Minibinder design against the Yushanvirus GTP binding protein

This site on the Yushanvirus GTP binding protein mixes oily and charged chemistry. Aromatic and aliphatic side chains from its helices and strands lie among acids and bases, so a binder has to cover nonpolar surface without stranding charges away from water.

Target sequence, possibly one domain of the protein: MQEEFRIIIAGSRGFNVEQDFQFMCGWLDHLLRNKVAQGCRIIIICGKARGGDAAGETYAKLRGYDIEYYEPQWNIVTPDGKRVTNRRAGMERNEDMGRVANAAAVIWDGTSRGSEHMMRFMQREKKPVRVWRYLEGTLHSL

Starting binder, 67 residues: VSEAEKRKNEFYRRIFNSVLLQLASPDEGMSLKEAGDLARELIRKSGGSPERRAELLEKRHPHLFRF

A model of the two together, with the target as the first chain:
Amino acid sequence: MQEEFRIIIAGSRGFNVEQDFQFMCGWLDHLLRNKVAQGCRIIIICGKARGGDAAGETYAKLRGYDIEYYEPQWNIVTPDGKRVTNRRAGMERNEDMGRVANAAAVIWDGTSRGSEHMMRFMQREKKPVRVWRYLEGTLHSL
Amino acid sequence: VSEAEKRKNEFYRRIFNSVLLQLASPDEGMSLKEAGDLARELIRKSGGSPERRAELLEKRHPHLFRF
């Protein structure tokens, strides 16, 4: 039986610069090198958001890794037929992803709440998280 | 300094800083002072080279560079 490794690749919605994409690919290759060398089936857990999530999907396709998609349920239909917005859909999707994943790699601009929520959920689940701060913003200096 | 070298240096600076922040997290338990001291030591030992200091940090904490 081939061992499976499920990894969330998630990122801030503003992540869309081609140069940063190549850096992200290098970073992810480095993170996964032991799992690949062990012969694990790599499965990318994808949230289908724009930016970092889309970049993670593209990475999975370029490397030939499997993908499992988790889409937020933004619109729900009430029993009387009306459409209402589920304001928790993004968080619920993140939690569903976190429950199935072994680890997360997060591409974070330093401010995105969705990325922060993903990181905090994985930390509560005691699952590995690796974060790439891709913007040179305010970096706390010691 | 070429544009390609600038991009490579930026990549390694971001990785170095990201890993140091991870070391200072509750999961790893290093204090902010200890992380800052380590950062200054590695910058000094690398002659200021972002790639070299990231390599030195990986040698010390390889688990933060892979799963």
């Amino acid at each position: 039986m081939q061992e499976e490794f499920r990894i969330i690749i998630a990122g801030s919605r503003g992540f869309n610069v081609e140069q940063d994409f190549q850096f992200m690919c290098g970073w992810l290759d480095h993170l996964l090198r032991n799992k690949v060398a062990q012969g694990c089936r790599i499965i990318i857990i994808c949230g289908k958001a724009r930016g970092g999530d889309a970049a993670g999907e593209t990475y999975a396709k370029l490397r030939g890794y499997d993908i499992e998609y988790y889409e937020p349920q933004w619109n729900i239909v009430t029993p009387d037929g009306k459409r209402v917005t589920n304001r928790r859909a993004g968080m619920e999707r993140n939690e569903d992803m976190g429950r199935v994943a072994n680890a997360a790699a997060v591409i974070w601009d330093g401010t995105s709440r969705g990325s922060e929520h993903m990181m905090r959920f994985m930390q509560r689940e005691k699952k590995p998280v690796r974060v790439w701060r891709y913007l040179e913003g305010t970096l706390h200096s010691l | 300094v070429s544009e390609a070298e600038k991009r490579k240096n930026e990549f390694y600076r971001r990785i170095f800083n990201s890993v140091l922040l991870q070391l200072a997290s509750p999961d790893e338990g290093m204090s902010l002072k200890e992380a800052g001291d380590l950062a200054r030591e590695l910058i000094r030992k690398s002659g200021g080279s972002p790639e070299r200091r990231a390599e030195l940090l990986e040698k010390r904490h390889p688990h933060l560079f892979r799963f």

All structures and effects of mutations described here are computed, and none is measured. Each design mutates the incumbent, the best binder so far, which is initially the starting sequence.

Design 1. F11->K/L21->Y changes two residues in the binder's first helix, where F11 rests on target F23 and L21 on target R133. In a word, the predicted result is worse. No reliable bound arrangement emerges. Putting a charge against an aromatic ring may be costly, but the two mutations cannot be judged separately.

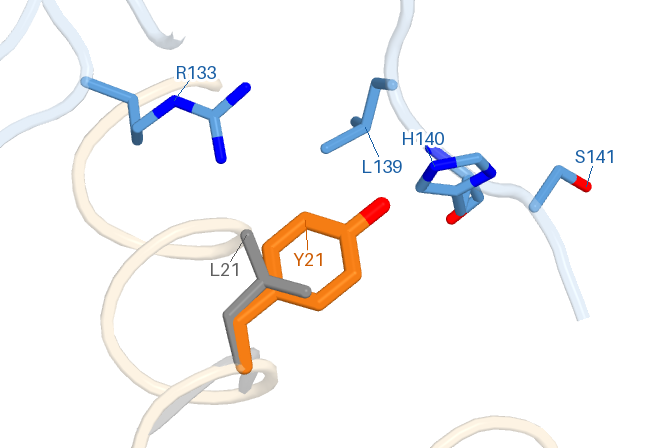
L21->Y on the incumbent's pose near target R133 and L139, with the old side chain gray, the new one orange and target residues blue. Here and below, any dashes link polar atoms that lie close in one sampled model; the text counts only contacts that most of the models share.

Design 2. R14->I replaces a first-helix arginine that forms a salt bridge with target D20 and lies against target W132 and E136. Predicted affinity is lower than the incumbent's, and the binder's placement becomes uncertain. Isoleucine has neither the reach nor the charge to pair with the aspartate, which probably accounts for the loss.

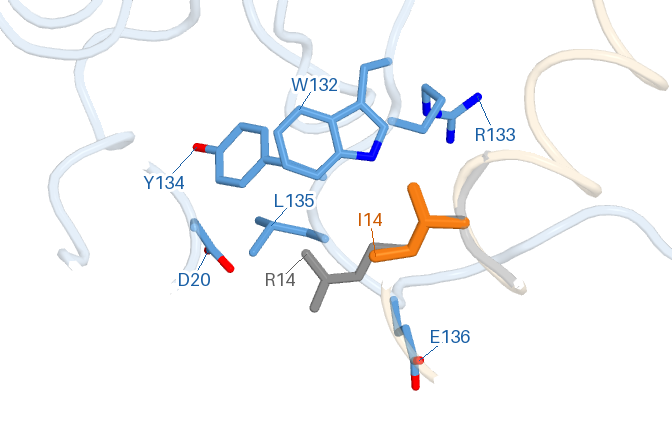
R14->I on the incumbent's pose, near target D20, W132 and E136.

Design 3. F67->R alters the binder's last residue, whose ring nestles among target F5, I7, L31, A103, P128 and R130 while its backbone hydrogen-bonds to that of target L31. Under this mutation, computed affinity goes down sharply. The model finds no dependable pose, plausibly because a mostly nonpolar pocket cannot compensate a charged group for the water it sheds.

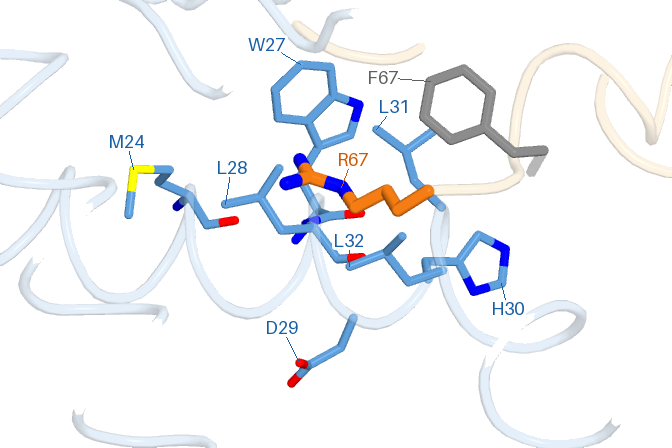
F67->R on the incumbent's pose, with target W27, H30 and L31.

Design 4. R7->V/R14->Y removes two first-helix arginines: R7, which only grazes target F23, and R14, the partner of target D20. The predicted direction for binding is downward, with no trustworthy pose. Loss of the salt bridge would fit design 2, though R7->V may contribute.

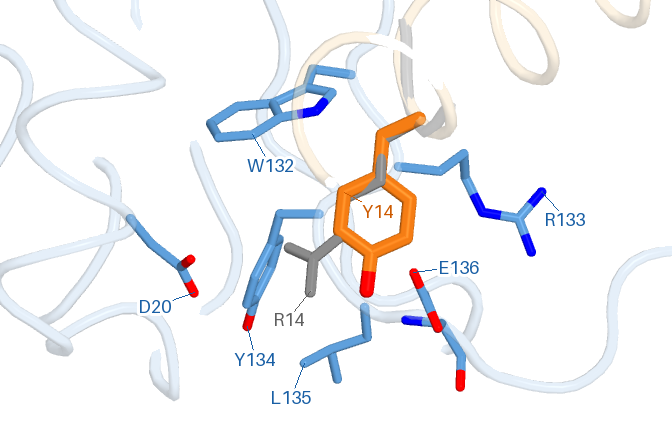
R14->Y on the incumbent's pose, beside target D20 and W132.

Design 5. E10->S takes away a first-helix acid that sits near another acid, target E136. The mutation is expected to weaken binding, and the complex is no longer modelled with confidence. Relieving repulsion would ordinarily help, so the contacts do not explain this. Serine's lower preference for helices is one possibility.

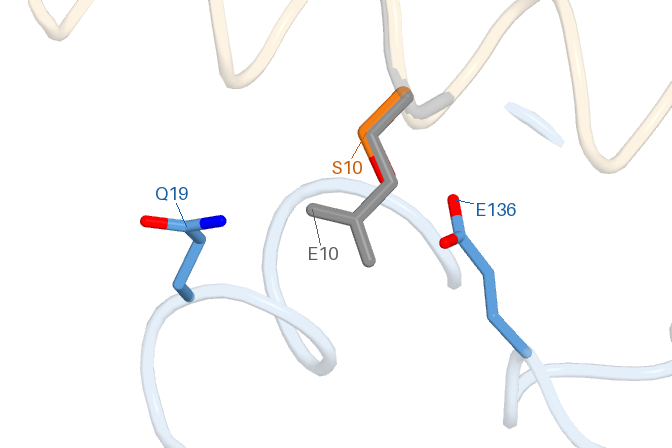
E10->S on the incumbent's pose, with target Q19 and E136.

Design 6. F67->Y adds a hydroxyl to the terminal ring, which occupies the pocket around target F5, I7 and L31. Grafting it onto the incumbent leaves the predicted grip about the same. Tyrosine keeps the old contacts, reaches target K35 and hydrogen-bonds to the backbone of target A104. Elsewhere, binder F11 gains target W132 and binder F65 loses target H30. The new bond may simply repay the cost of burying a hydroxyl. The incumbent keeps F67.

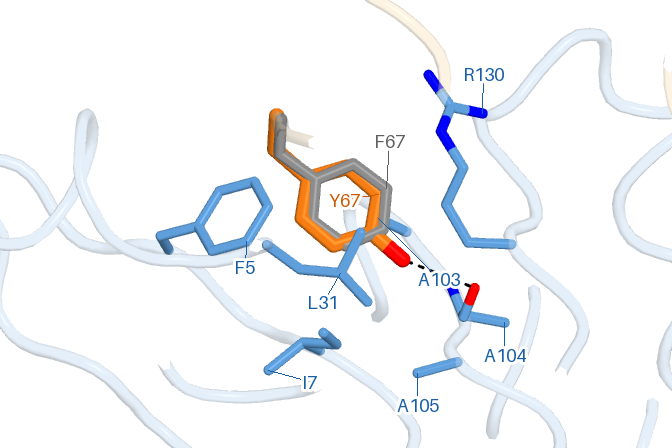
F67->Y among target F5, I7, L31 and A104.

Design 7. E10->D shortens the acid near target E136. The predicted effect is best called neutral. D10 makes no lasting target contact, and three other interactions lapse: binder N17 with target L139, binder F65 with target H30, and the salt bridge from binder E58 to target R33. Since aspartate is also poor in helices, retained charge explains its difference from serine better than helix preference does. The mutation is not adopted.

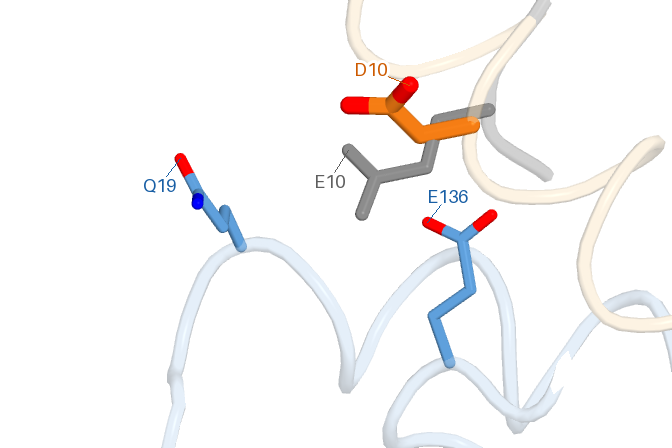
E10->D with target Q19 and E136.

Design 8. R14->L/F67->L puts leucine in place of both the arginine paired with target D20 and the ring in the target's nonpolar pocket. Modelled affinity falls below the incumbent's, and the pose is unreliable. Leucine might underfill the pocket, but losing the arginine could be explanation enough.

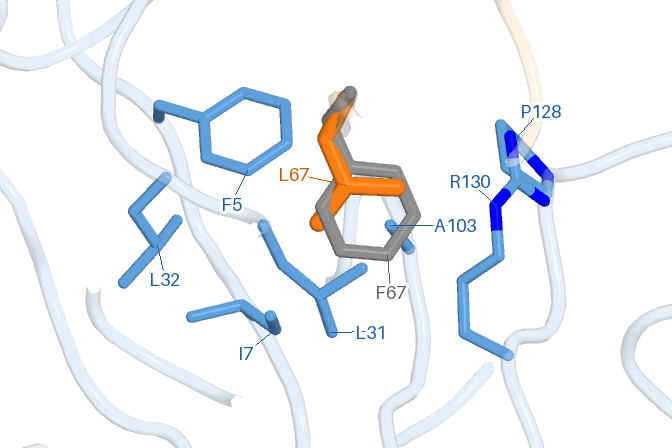
F67->L among target F5, I7, L31 and P128.

Design 9. A35->V/E58->T changes a second-helix alanine that brushes target L142 and a third-helix glutamate that hydrogen-bonds to target H30 and pairs with target R33. Predicted affinity goes down, and no convincing complex forms. Both new residues branch close to the backbone and could strain their helices, though neither is tested alone.

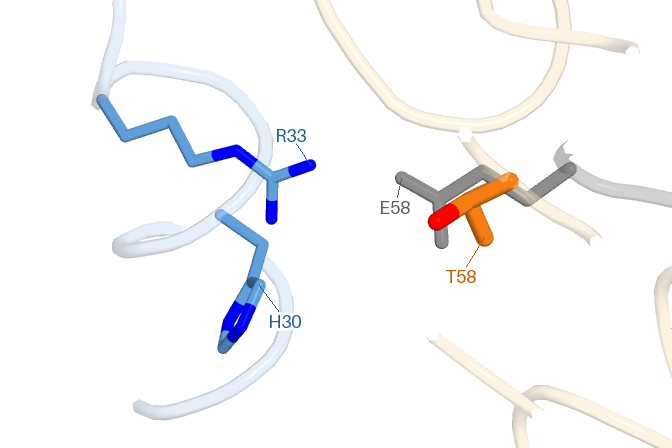
E58->T beside target H30 and R33.

Design 10. F67->E puts an acid in place of the ring that touches target F5, I7, L31 and R130. Computed binding moves steeply downward, leaving the binder without a settled position. Both charge signs have now fared badly here while tyrosine is tolerated, suggesting that the pocket needs an uncharged occupant despite the nearby target arginine.

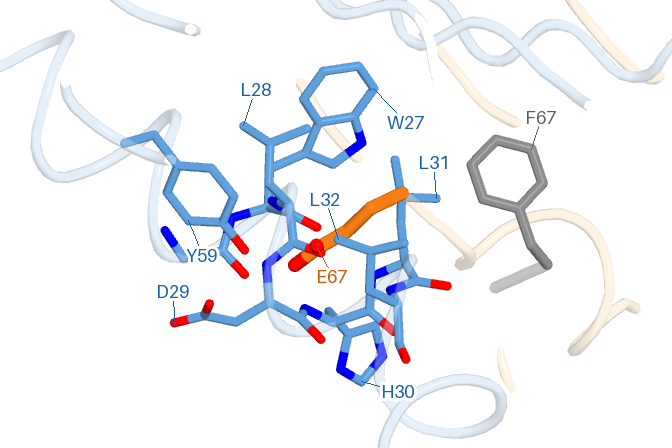
F67->E on the incumbent's pose, with target W27, H30 and L31.

Design 11. E58->W exchanges the partner of target H30 and R33 for a large aromatic residue. This is expected to weaken binding, and the resulting pose is doubtful. A bulky, uncharged ring may suit this polar edge of the site poorly.

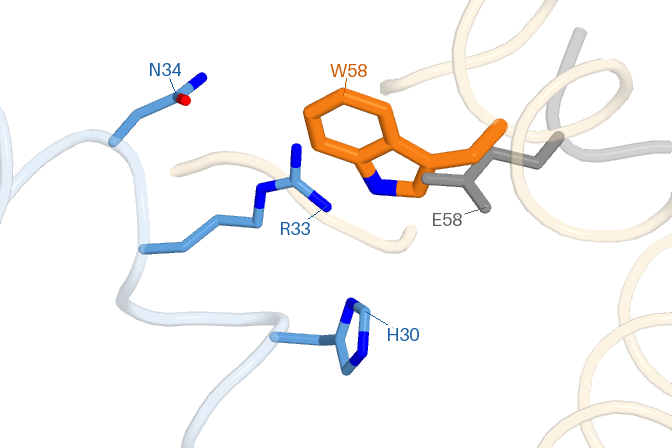
E58->W near target H30, R33 and N34.

Design 12. R14->K/E58->Y alters both of the binder's salt-bridging residues, which face target D20 and R33 respectively. Together they loosen the predicted grip, and no pose is well supported. Tyrosine may share tryptophan's difficulty at position 58, so whether lysine alone could stand in for arginine remains open.

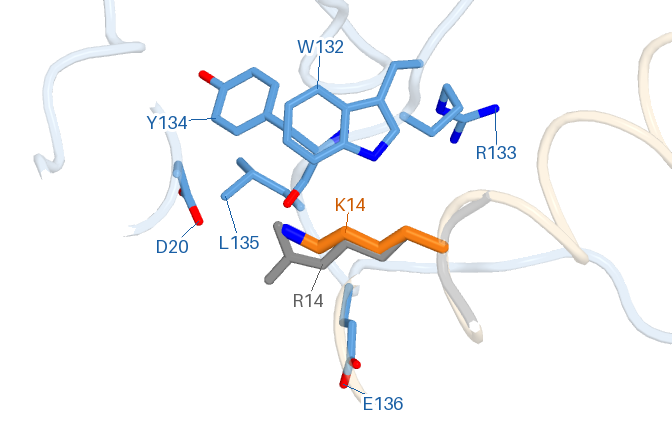
R14->K on the incumbent's pose, near target D20, W132 and E136.

Design 13. E10->V places a nonpolar residue where the binder's acid approaches target E136. The prediction comes out worse, again with an uncertain pose. Only aspartate has matched glutamate here. The negative charge may help within the binder, whose first helix is rich in arginine, but the target contacts offer no explanation.

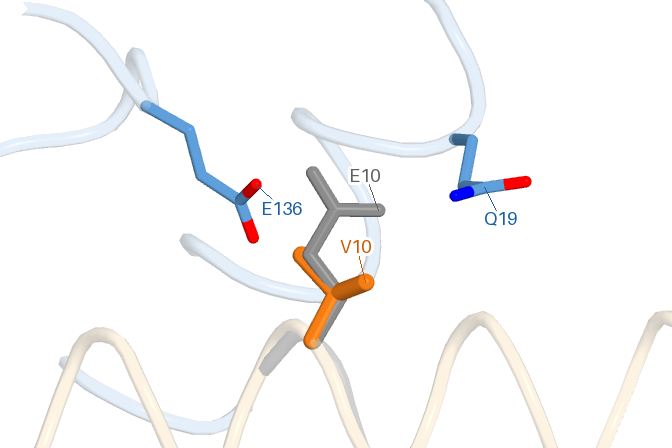
E10->V on the incumbent's pose, with target Q19 and E136.

Design 14. S18->I replaces a small first-helix residue that touches target W132 and hydrogen-bonds to the backbone of target R133. Predicted affinity is much higher, and this design becomes the incumbent. I18 gives up the hydrogen bond but contacts target F23, W27 and W132 together, probably filling space that serine left open among the rings. Binder F11 gains target H30, binder I15 gains target F23, and binder N17 shifts its packing from target L139 to T138. Binder E10 moves away from target E136, and binder E58 loses its bond to target H30.

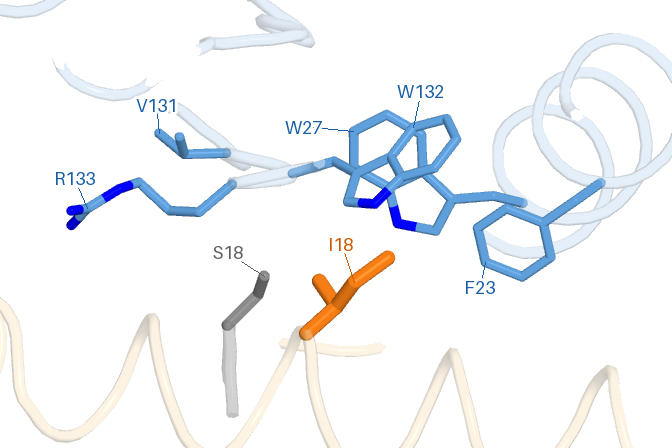
S18->I among target F23, W27 and W132.

Design 15. R14->A/L21->Q changes two residues of the new incumbent, in which R14 pairs with target D20 and touches target F23, while L21 lies against target E136 and L139. Computed affinity drops sharply. A14 holds no stable contact, and Q21 only skims target R133. Binder N17 also loses target T138 and L139, and binder A39 loses target H140. The hold on the target's C-terminal stretch seems to loosen along with the salt bridge, but each mutation's share is unknown.

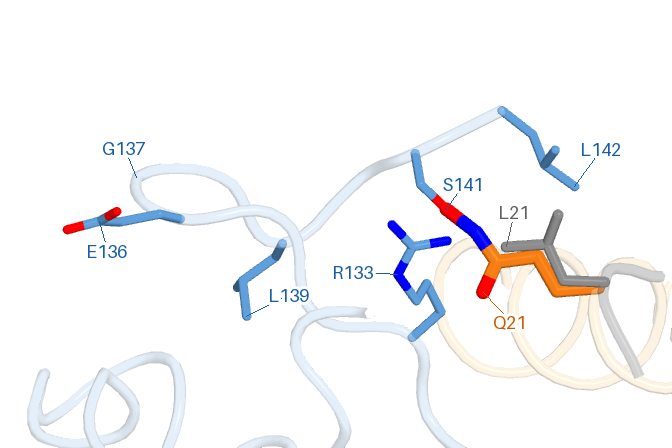
L21->Q near target R133, E136 and L139.

Design 16. L21->M/E58->D changes the leucine against target E136 and L139 and shortens the acid paired with target R33. The predicted direction is upward, and both mutations join I18 in the incumbent. M21 keeps the same partners, while D58 has no persistent target contact and binder R66 stops packing against target R33. Flexible methionine may fit better, or separating two arginines may help, but the contacts do not settle it. This salt bridge appears dispensable, so its loss alone is unlikely to explain the earlier results at position 58.

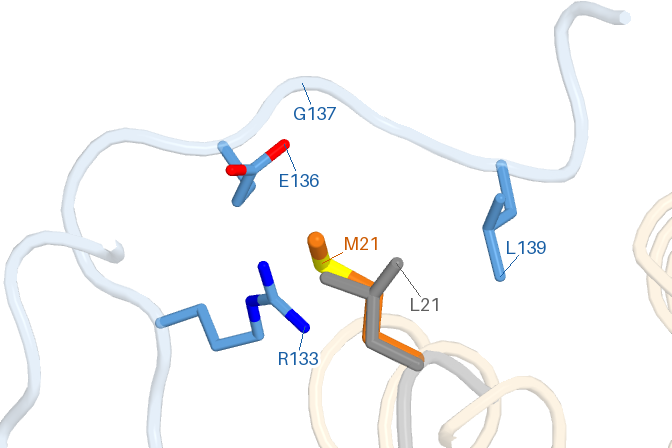
L21->M beside target E136 and L139.

Design 17. D27->Y replaces a binder loop residue that touches and hydrogen-bonds to target Q123. It is expected to leave binding roughly as it is. The tyrosine lies against target Q123 and V129 and bonds to the backbone of target M119. Binder Q22 gains contacts with target V129 and R130, while binder F11 loses target W27. These exchanges seem to cancel, and the incumbent retains its aspartate.

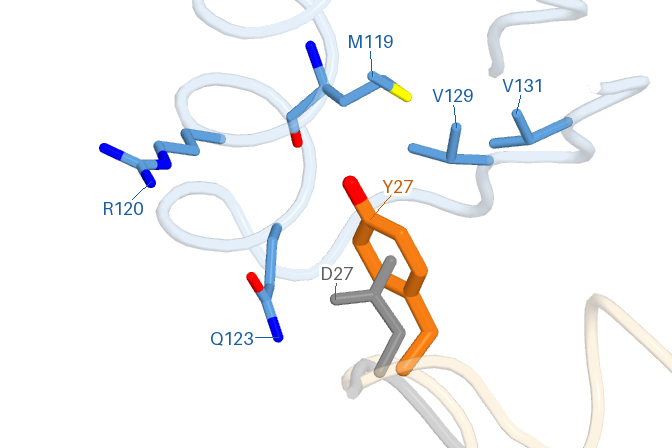
D27->Y near target M119, Q123 and V129.

Design 18. I18->Y/R66->Y replaces the isoleucine among target F23, W27 and W132, along with a tail arginine that touches target L31 and N34 close to the like-charged target R33. Grafting in the pair greatly loosens the predicted grip. Y18 loses target F23, and binder L64 loses target R130. Y66 adds contact with target R33 and a backbone bond to target R130, and binder D58 and F65 both engage target R33, yet these gains do not compensate. Tyrosine may be too large for position 18, though the mutations are not separated.

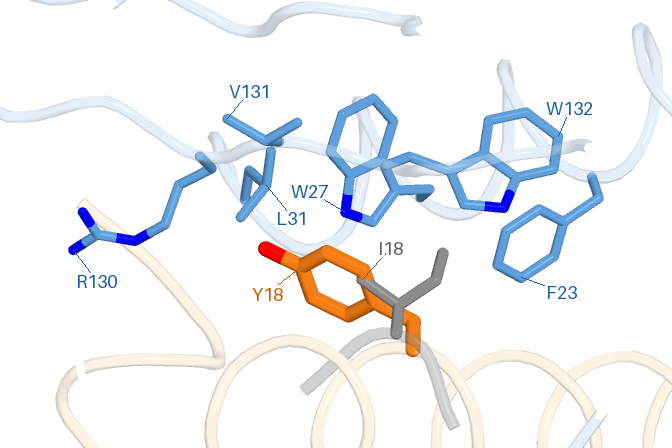
I18->Y among target F23, W27 and W132.

The best design overall is design 16, carrying S18->I/L21->M/E58->D. It has a confidently modelled interface and is predicted to bind far better than the start.

Final sequence: VSEAEKRKNEFYRRIFNIVLMQLASPDEGMSLKEAGDLARELIRKSGGSPERRAELLDKRHPHLFRF

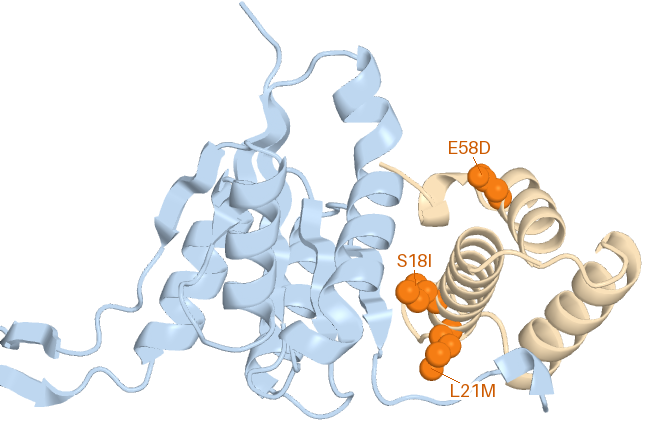
The final complex, with the target pale blue, the binder pale orange and side chains that differ from the start as orange spheres.

The predictions favor a binder that covers two nonpolar regions. Against target F23, W27 and W132, they favor a branched aliphatic side chain at binder position 18, the clearest single gain, supported by F11 and I15. In the pocket around target F5, I7 and L31, they favor phenylalanine or tyrosine at binder position 67 and strongly disfavor either charge.

Around these regions, the predictions favor keeping binder R14 opposite target D20, since every design that replaces it fares worse, although only isoleucine is tested alone. They also favor an acid at binder positions 10 and 58, even without a direct partner, and disfavor tryptophan at 58. Methionine at binder position 21 against target L139 has support only in combination with D58, while binder position 27 accepts aspartate or tyrosine. Extra polar contacts at the rim are not enough to improve predicted binding, and are best not pursued at the expense of a close fit among the target's aromatic rings.